# Side-chain preferences at the interface of a minibinder and a nuclear transport factor 2 family protein

The starting design was a 91-residue minibinder that lay with its first helix along the target, a nuclear transport factor 2 family protein from Actinomycetota. No laboratory measurement was made, so the structures and effects on binding described here were all computed.

Target sequence: MDSSPRQLADIEAIRQLKARYFRLMDQKCWDEMRQVFTADVEVRTPDDTGDDTPIRGNDAFVDMLISMIGEVITVHHGHMSEISVDGDVASGVWSMEDHLWWPPRYGLGHMWGSGWYEETYRRCEDGEWRIASMYLRRIRVESESKQLFPRTEQEES

Starting binder sequence: DDDDSSSEEKRERRREVLLFKLKAFAHFYARIIAVKLEDIWDNGKGNGGEYNEEDLKDLEKLIENKAEVFEEMLEKFEDLEDDDDDDLDDD

Structure prediction before any mutation:
Amino acid sequence: MDSSPRQLADIEAIRQLKARYFRLMDQKCWDEMRQVFTADVEVRTPDDTGDDTPIRGNDAFVDMLISMIGEVITVHHGHMSEISVDGDVASGVWSMEDHLWWPPRYGLGHMWGSGWYEETYRRCEDGEWRIASMYLRRIRVESESKQLFPRTEQEES
Amino acid sequence: DDDDSSSEEKRERRREVLLFKLKAFAHFYARIIAVKLEDIWDNGKGNGGEYNEEDLKDLEKLIENKAEVFEEMLEKFEDLEDDDDDDLDDD
Repeated sequence: MDSSPRQLADIEAIRQLKARYFRLMDQKCWDEMRQVFTADVEVRTPDDTGDDTPIRGNDAFVDMLISMIGEVITVHHGHMSEISVDGDVASGVWSMEDHLWWPPRYGLGHMWGSGWYEETYRRCEDGEWRIASMYLRRIRVESESKQLFPRTEQEES
Repeated sequence: DDDDSSSEEKRERRREVLLFKLKAFAHFYARIIAVKLEDIWDNGKGNGGEYNEEDLKDLEKLIENKAEVFEEMLEKFEDLEDDDDDDLDDD
């Protein structure tokens, strides 16, 4: 049984949670970033890794972010959220885009991507909403103005 | 207390992190190489099947540079494992 004012407050809290996710990642505030997720969070980014195996746990995921983008200038944005709340659980879909300026040794240059998140959220015992699962899919990723994925029509022929 | 996380859990987390990093860079680099190869293929078809030797040298250098990045990642991982083994010993 839902309360309409309570439901709207929860939607706003989840929007602010996701805003913190993006800000903390770009600001490299990793200790705070760990608190954005449930301890048992599951994350899948198959378009980026070529592999749909999830990484499990907030510490494992944040350690991966530190290793991958700790030295990278990043800008992540989410837009047009569609959020459904059912008691202490919720789901959301976000359109997104990001920019990564890689250190020169990686040879990736400016990477620009777009896609969407499919996420679930949990209101934890302390009353705070946290991200419980993340599934990032890509529409398009470019590096140095060349499309990396998906494959182009030329490559498919 | 800070040692709620077992030493085995920390070592497994580090290996998992390295594996995801290697997978991601392998995926990115395979795509960069594939894009370069498609450019060379298209240029060769437009030039009567003759490929620009400079493009082939660029491809070789690209592959060598990416191999060096992987070697660095593996070397840094080995250094962290040695430090963790020392840190994991109980004094």

At one end of the contact surface, binder Arg13 formed a salt bridge with target Asp63. In the middle, binder Phe20, Phe25 and Phe28 covered a largely hydrophobic patch that included target Met64, Met68, Trp102, Leu108 and Phe149. At the other end, binder Asp39 paired with target Lys146. The second helix contributed a hydrogen bond from Lys66 to the backbone of target Gly107.

Each variant carried one substitution in the binder and was compared with the baseline, the best design up to that point.

## The first helix, from Glu16 to Ala24

The first substitution, A24K, replaced a small binder residue that rested against target Met68. The resulting complex was predicted to be far looser than that of the baseline. The variant could not be placed reliably on the target, so its contacts are unknown. A long, charged side chain may have been hard to accommodate beside the methionine.

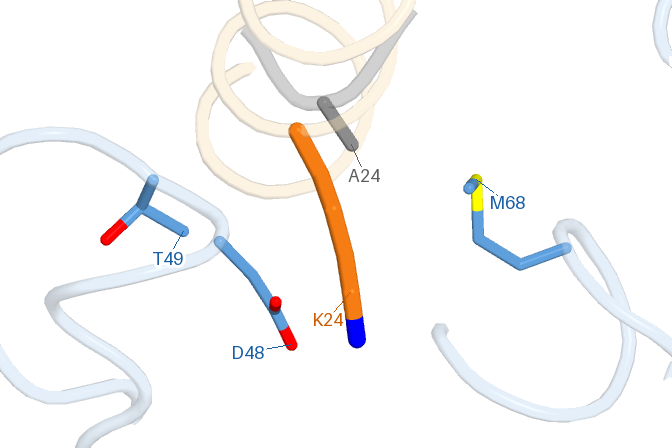
The A24K substitution near target Asp48, Thr49 and Met68, with the old side chain in gray, the new one in orange and target residues in blue. The close-ups each come from a single predicted structure, whose polar contacts are dashed; only those that persist from model to model count as bonds in the text.

Binder Glu16 only grazed target Ala60. With E16Q, predicted binding improved. The glutamine lay against target Ile55 and formed a hydrogen bond with the backbone of Arg56, while binder Ile32 gained contact with target Leu108 and Leu148. A neutral amide probably suited this site because it can donate as well as accept hydrogen bonds, and because it carries no negative charge toward nearby target Asp59 and Asp63. This variant became the baseline.

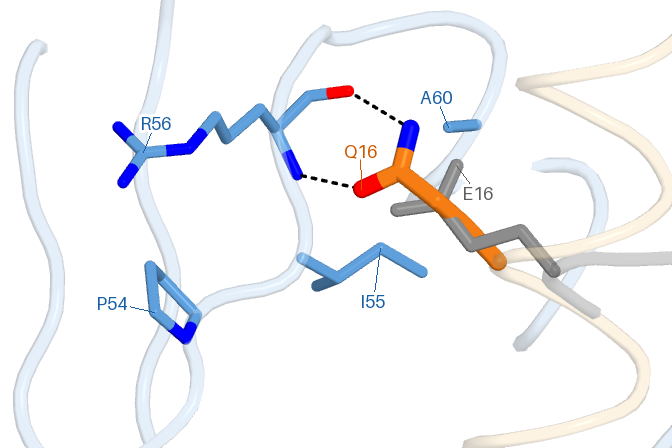
Position 16 in E16Q, with target Pro54, Ile55, Arg56 and Ala60.

Binder Lys23 touched target Thr49 and formed a salt bridge with Asp51. After K23M, the binder was expected to show a loss in affinity. Methionine still reached Asp51 but could not pair with its charge, which suggested that a long, flexible side chain was not sufficient here.

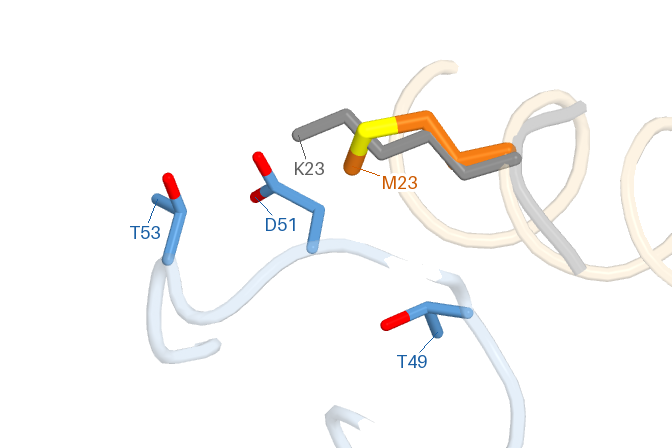
The K23M substitution beside target Thr49, Asp51 and Thr53.

The ring of binder Phe20 sat among target Thr49, Met64 and Met68. Once F20S was introduced, the design became a much weaker binder in the prediction, and no dependable arrangement of the complex emerged. Serine is small and polar, and presumably left this hydrophobic surface uncovered.

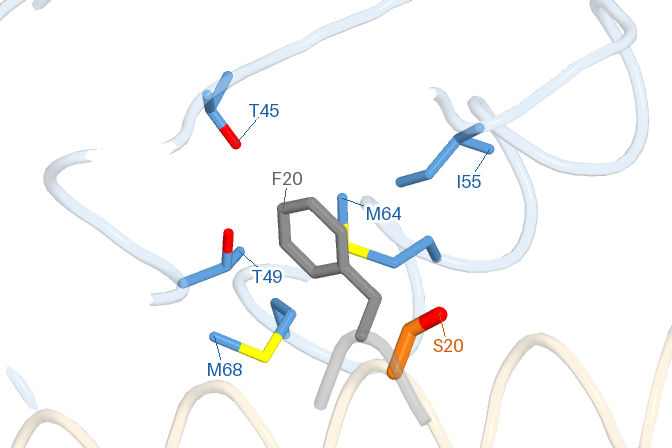
Position 20 in F20S, with target Thr45, Thr49, Ile55, Met64 and Met68.

K23H put an imidazole ring in place of the lysine that paired with target Asp51. It hurt computed binding severely. Histidine touched both Thr49 and Asp51 but made no salt bridge, and binder His27 lost its hydrogen bond to the backbone of target Asp48. Being shorter than lysine and mostly uncharged at neutral pH, histidine was probably a poor partner for the aspartate.

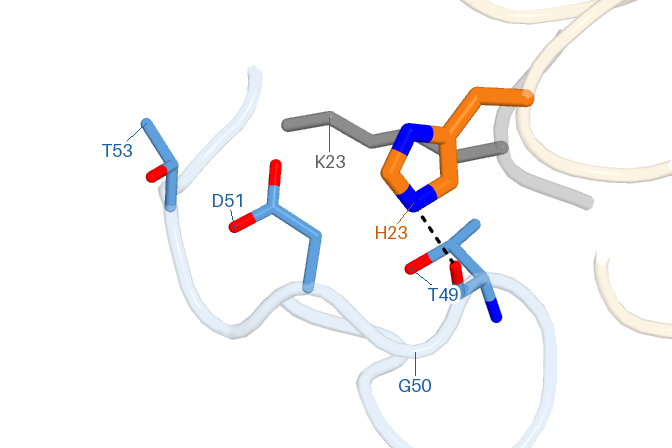
The K23H substitution near target Thr49, Gly50, Asp51 and Thr53.

F20I exchanged the ring lying against target Thr49 and the two methionines for a branched aliphatic group. Given this substitution, the binder was predicted to bind worse. Isoleucine kept Met64 and touched Ile55, but did not reach Thr49 or Met68, and binder Gln16 lost its contacts with target Ile55 and Arg56. Hydrophobicity alone apparently could not replace the reach and flat face of the ring.

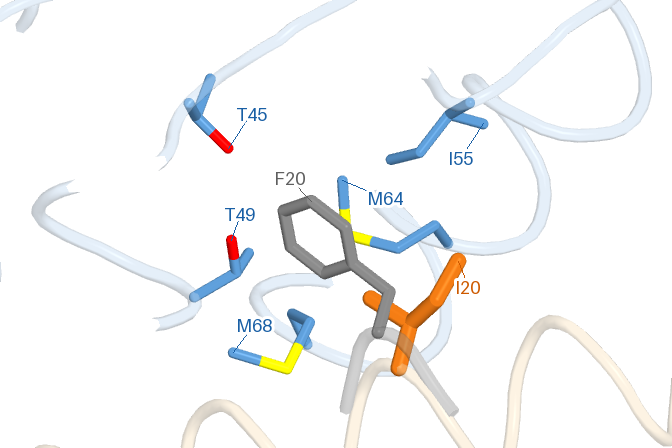
The F20I substitution among target Thr45, Thr49, Ile55, Met64 and Met68.

K23V shortened the side chain that extended to target Thr49 and Asp51. The modelled complex was far looser than that of the baseline, and its geometry was too uncertain for contacts to be assigned. Valine offers neither the length nor the charge to engage Asp51, and its lower helix propensity may have added to the cost.

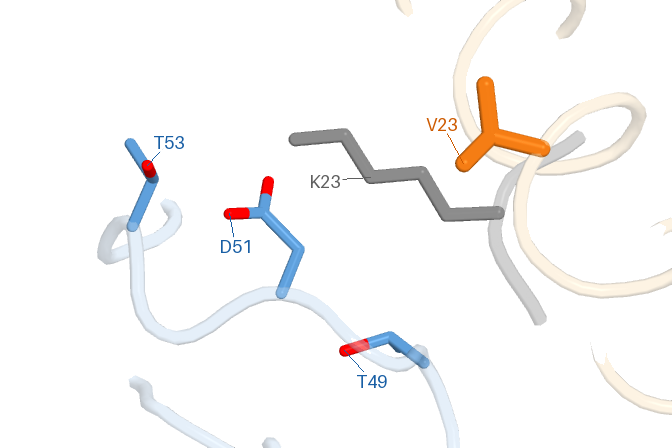
Position 23 in K23V, with target Thr49, Asp51 and Thr53.

F20Y added a hydroxyl to the ring that contacted target Thr49, Met64 and Met68. With this substitution, computed binding improved. Tyrosine retained those contacts and formed a hydrogen bond with target Thr45, so it probably gained by reaching a polar partner without giving up hydrophobic cover. Further away, binder Val35 met target Leu148, Leu62 met Gly107, and Asn65 bonded to the backbone of Arg105. The design carrying both E16Q and F20Y became the baseline.

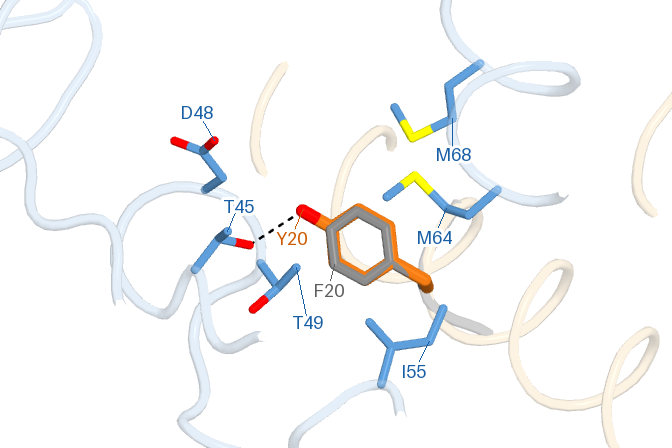
The F20Y substitution with target Thr45, Asp48, Thr49, Ile55, Met64 and Met68.

Y20L then replaced this tyrosine, with its bond to target Thr45 and its ring contacts. The binder was expected to show a large loss in affinity. Like isoleucine, leucine touched only target Ile55 and Met64, and the backbone hydrogen bond of binder Gln16 again disappeared. The shared pattern suggested that an aromatic ring spanned this site in a way that neither aliphatic side chain could.

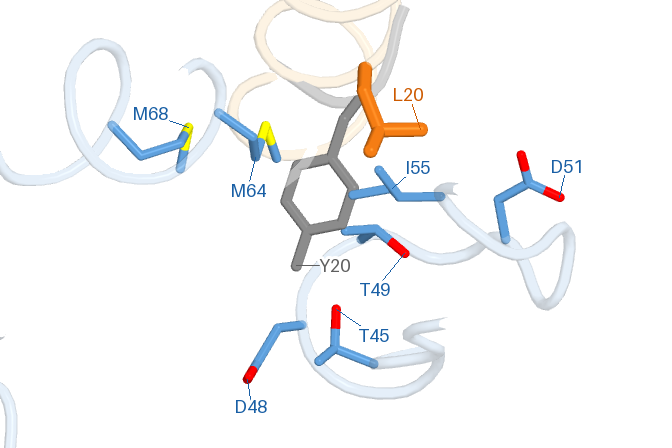
Position 20 in Y20L, with target Thr45, Asp48, Thr49, Asp51, Ile55, Met64 and Met68.

A24I enlarged the alanine next to target Met68. Once it was introduced, the design became a weaker binder in the model. Isoleucine reached target Asp48 and Thr49 as well as Met68, but binder Tyr20 lost Met68 and Phe28 lost Trp102. The extra bulk seems to have gained its own contacts at the expense of the neighbouring rings.

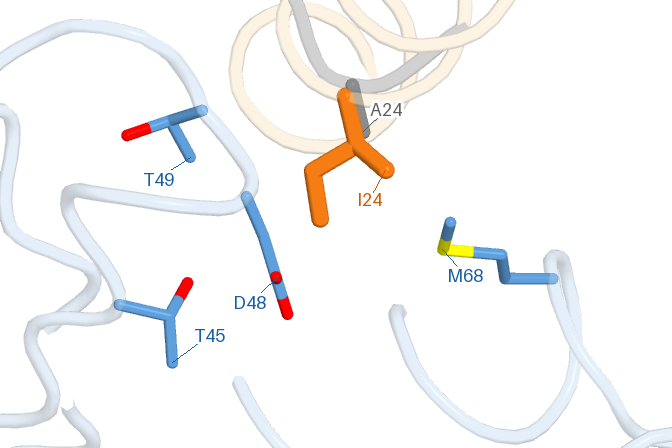
The A24I substitution beside target Thr45, Asp48, Thr49 and Met68.

## The basic side chains Arg31 and Lys23

Binder Arg31 lay along target Leu148 and Phe149 and formed a hydrogen bond with the Leu148 backbone. The substitution R31Y hurt predicted binding. Tyrosine touched both residues and also Arg151, but the hydrogen bond was gone, as was the contact between binder His27 and target Phe149. Arginine probably suited this strand because it combined an aliphatic stem with a hydrogen-bonding tip.

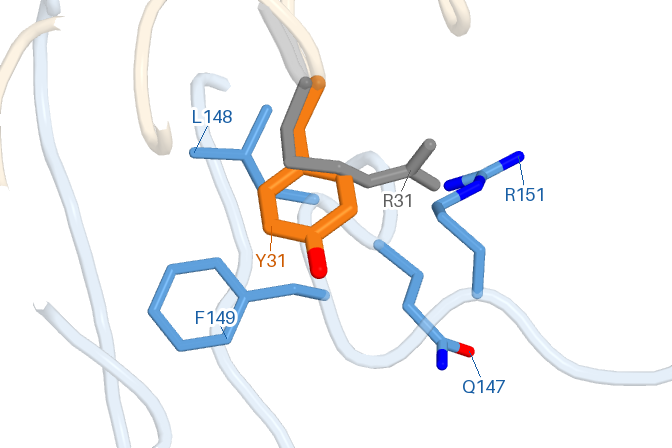
The R31Y substitution with target Gln147, Leu148, Phe149 and Arg151.

K23F placed an aromatic ring where the binder's lysine met target Thr49 and Asp51. This variant was expected to bind worse than the baseline. Phenylalanine touched Thr49 alone, and contacts from the second helix to target Arg105 and Gly107 were also lost. Every replacement of Lys23 had removed the salt bridge, making it the likeliest common cause, although it did not explain why histidine and valine fared so much worse.

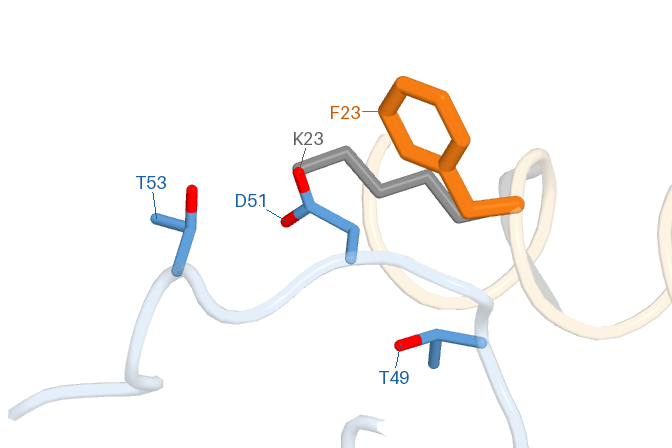
Position 23 in K23F, with target Thr49, Asp51 and Thr53.

## The second helix

Binder Asn65 bonded to the backbone of target Arg105 and lay against Arg105, Tyr106 and Gly107. The complex bearing N65W was predicted to be far looser than that of the baseline. Tryptophan contacted Tyr106 and Leu108 without the hydrogen bond, while binder Tyr20, Ala24 and Phe25 all lost target Met68. The large indole may have shifted the binder enough to disturb the centre of the interface.

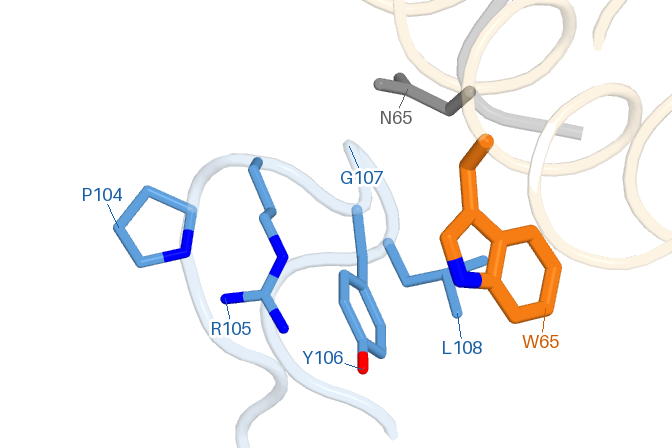
The N65W substitution near target Pro104, Arg105, Tyr106, Gly107 and Leu108.

Binder Leu62 rested on target Gly107. With L62T, modelled binding weakened. Threonine made no persistent contact with the target, and binder Asn65 lost its hold on Arg105 and Tyr106. The longer leucine probably helped seat the second helix against the backbone left accessible by the glycine.

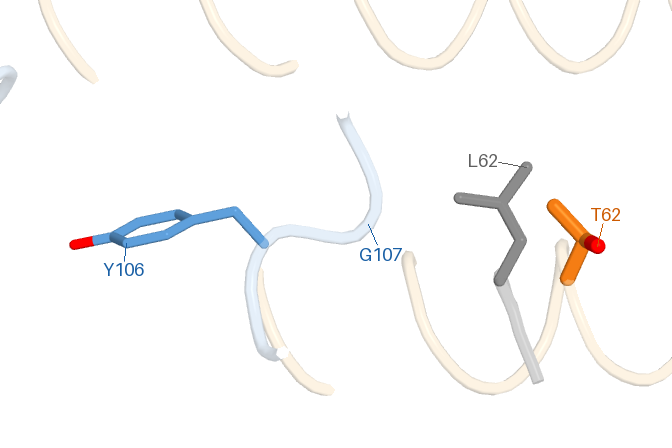
Position 62 in L62T, with target Tyr106 and Gly107.

## Small nonpolar residues along the first helix

Binder Val17 fitted against target Asp63 and Met64. After V17L, the binder was predicted to show a large loss in affinity. Leucine touched the same residues, so its own contacts did not explain the result. Nearby, however, binder Arg13 lost target Asp59, Gln16 lost its bond to Arg56, and Tyr20 lost Met68, which was consistent with a longer side chain displacing this end of the helix.

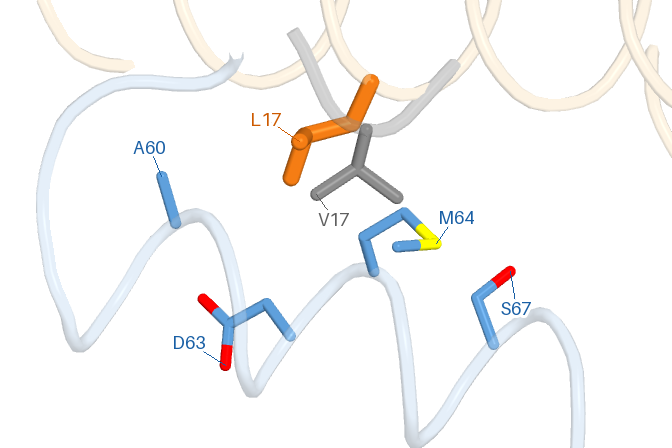
The V17L substitution beside target Ala60, Asp63, Met64 and Ser67.

Binder Val35 contacted target Lys146 and Leu148. Once V35E was introduced, the design became a much weaker binder by computation. Despite the nearby lysine, glutamate found no stable partner on the target, and binder His27 and Phe28 both lost target Phe149. The site appeared to favor nonpolar contact with the leucine and the lysine's stem over an added charge.

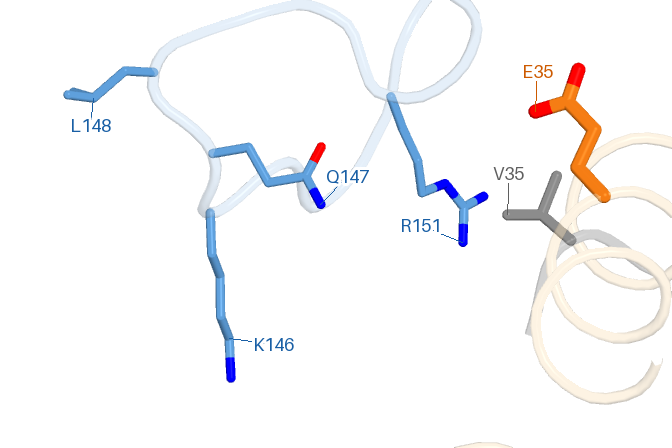
Position 35 in V35E, with target Lys146, Gln147, Leu148 and Arg151.

A24L introduced leucine in place of the alanine against target Met68. It hurt predicted binding severely. Leucine touched only Met68, while binder Phe28 lost target Trp102 and Asn65 lost its bond to Arg105. Since lysine, isoleucine and leucine all fared worse than alanine, limited space was the simplest inference.

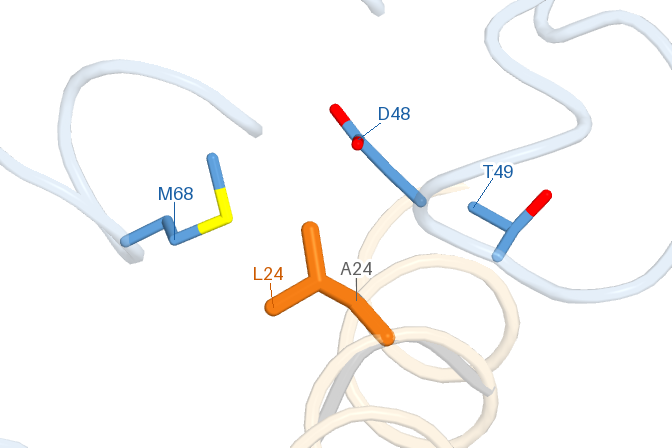
The A24L substitution with target Asp48, Thr49 and Met68.

## What the target favors in a binder

The best design carried E16Q and F20Y. Its predicted binding was far better than that of the starting design, and its interface was modelled with confidence.

Final binder sequence: DDDDSSSEEKRERRRQVLLYKLKAFAHFYARIIAVKLEDIWDNGKGNGGEYNEEDLKDLEKLIENKAEVFEEMLEKFEDLEDDDDDDLDDD

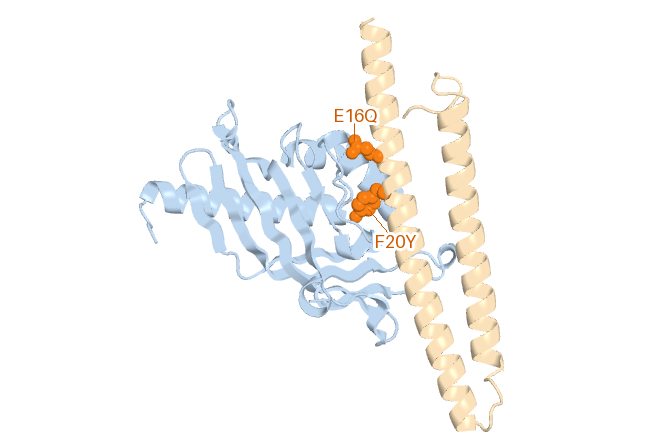
The final complex, with the target in pale blue, the binder in pale orange and the side chains that differ from the start as orange spheres.

The predictions favored a helix presenting aromatic rings to the target's hydrophobic patch. Binder position 20 did best as tyrosine, covering target Thr49, Met64 and Met68 while bonding to Thr45. Binder Phe25 and Phe28 extended this core toward target Trp102, Leu108 and Phe149, although neither was varied. Around the rings, the models preferred compact nonpolar residues in the binder, with valine at 17 and 35 and alanine at 24, and a leucine at 62 to reach target Gly107.

At the margins, the predictions favored binder side chains with specific polar partners on the target: Lys23 for Asp51, and Gln16, Arg31 and Asn65 for the backbones of Arg56, Leu148 and Arg105, respectively. They disfavored added bulk at binder positions 17, 24 and 65, acidic residues at 16 and 35, loss of the ring at 20, and loss of the positive charge at 23.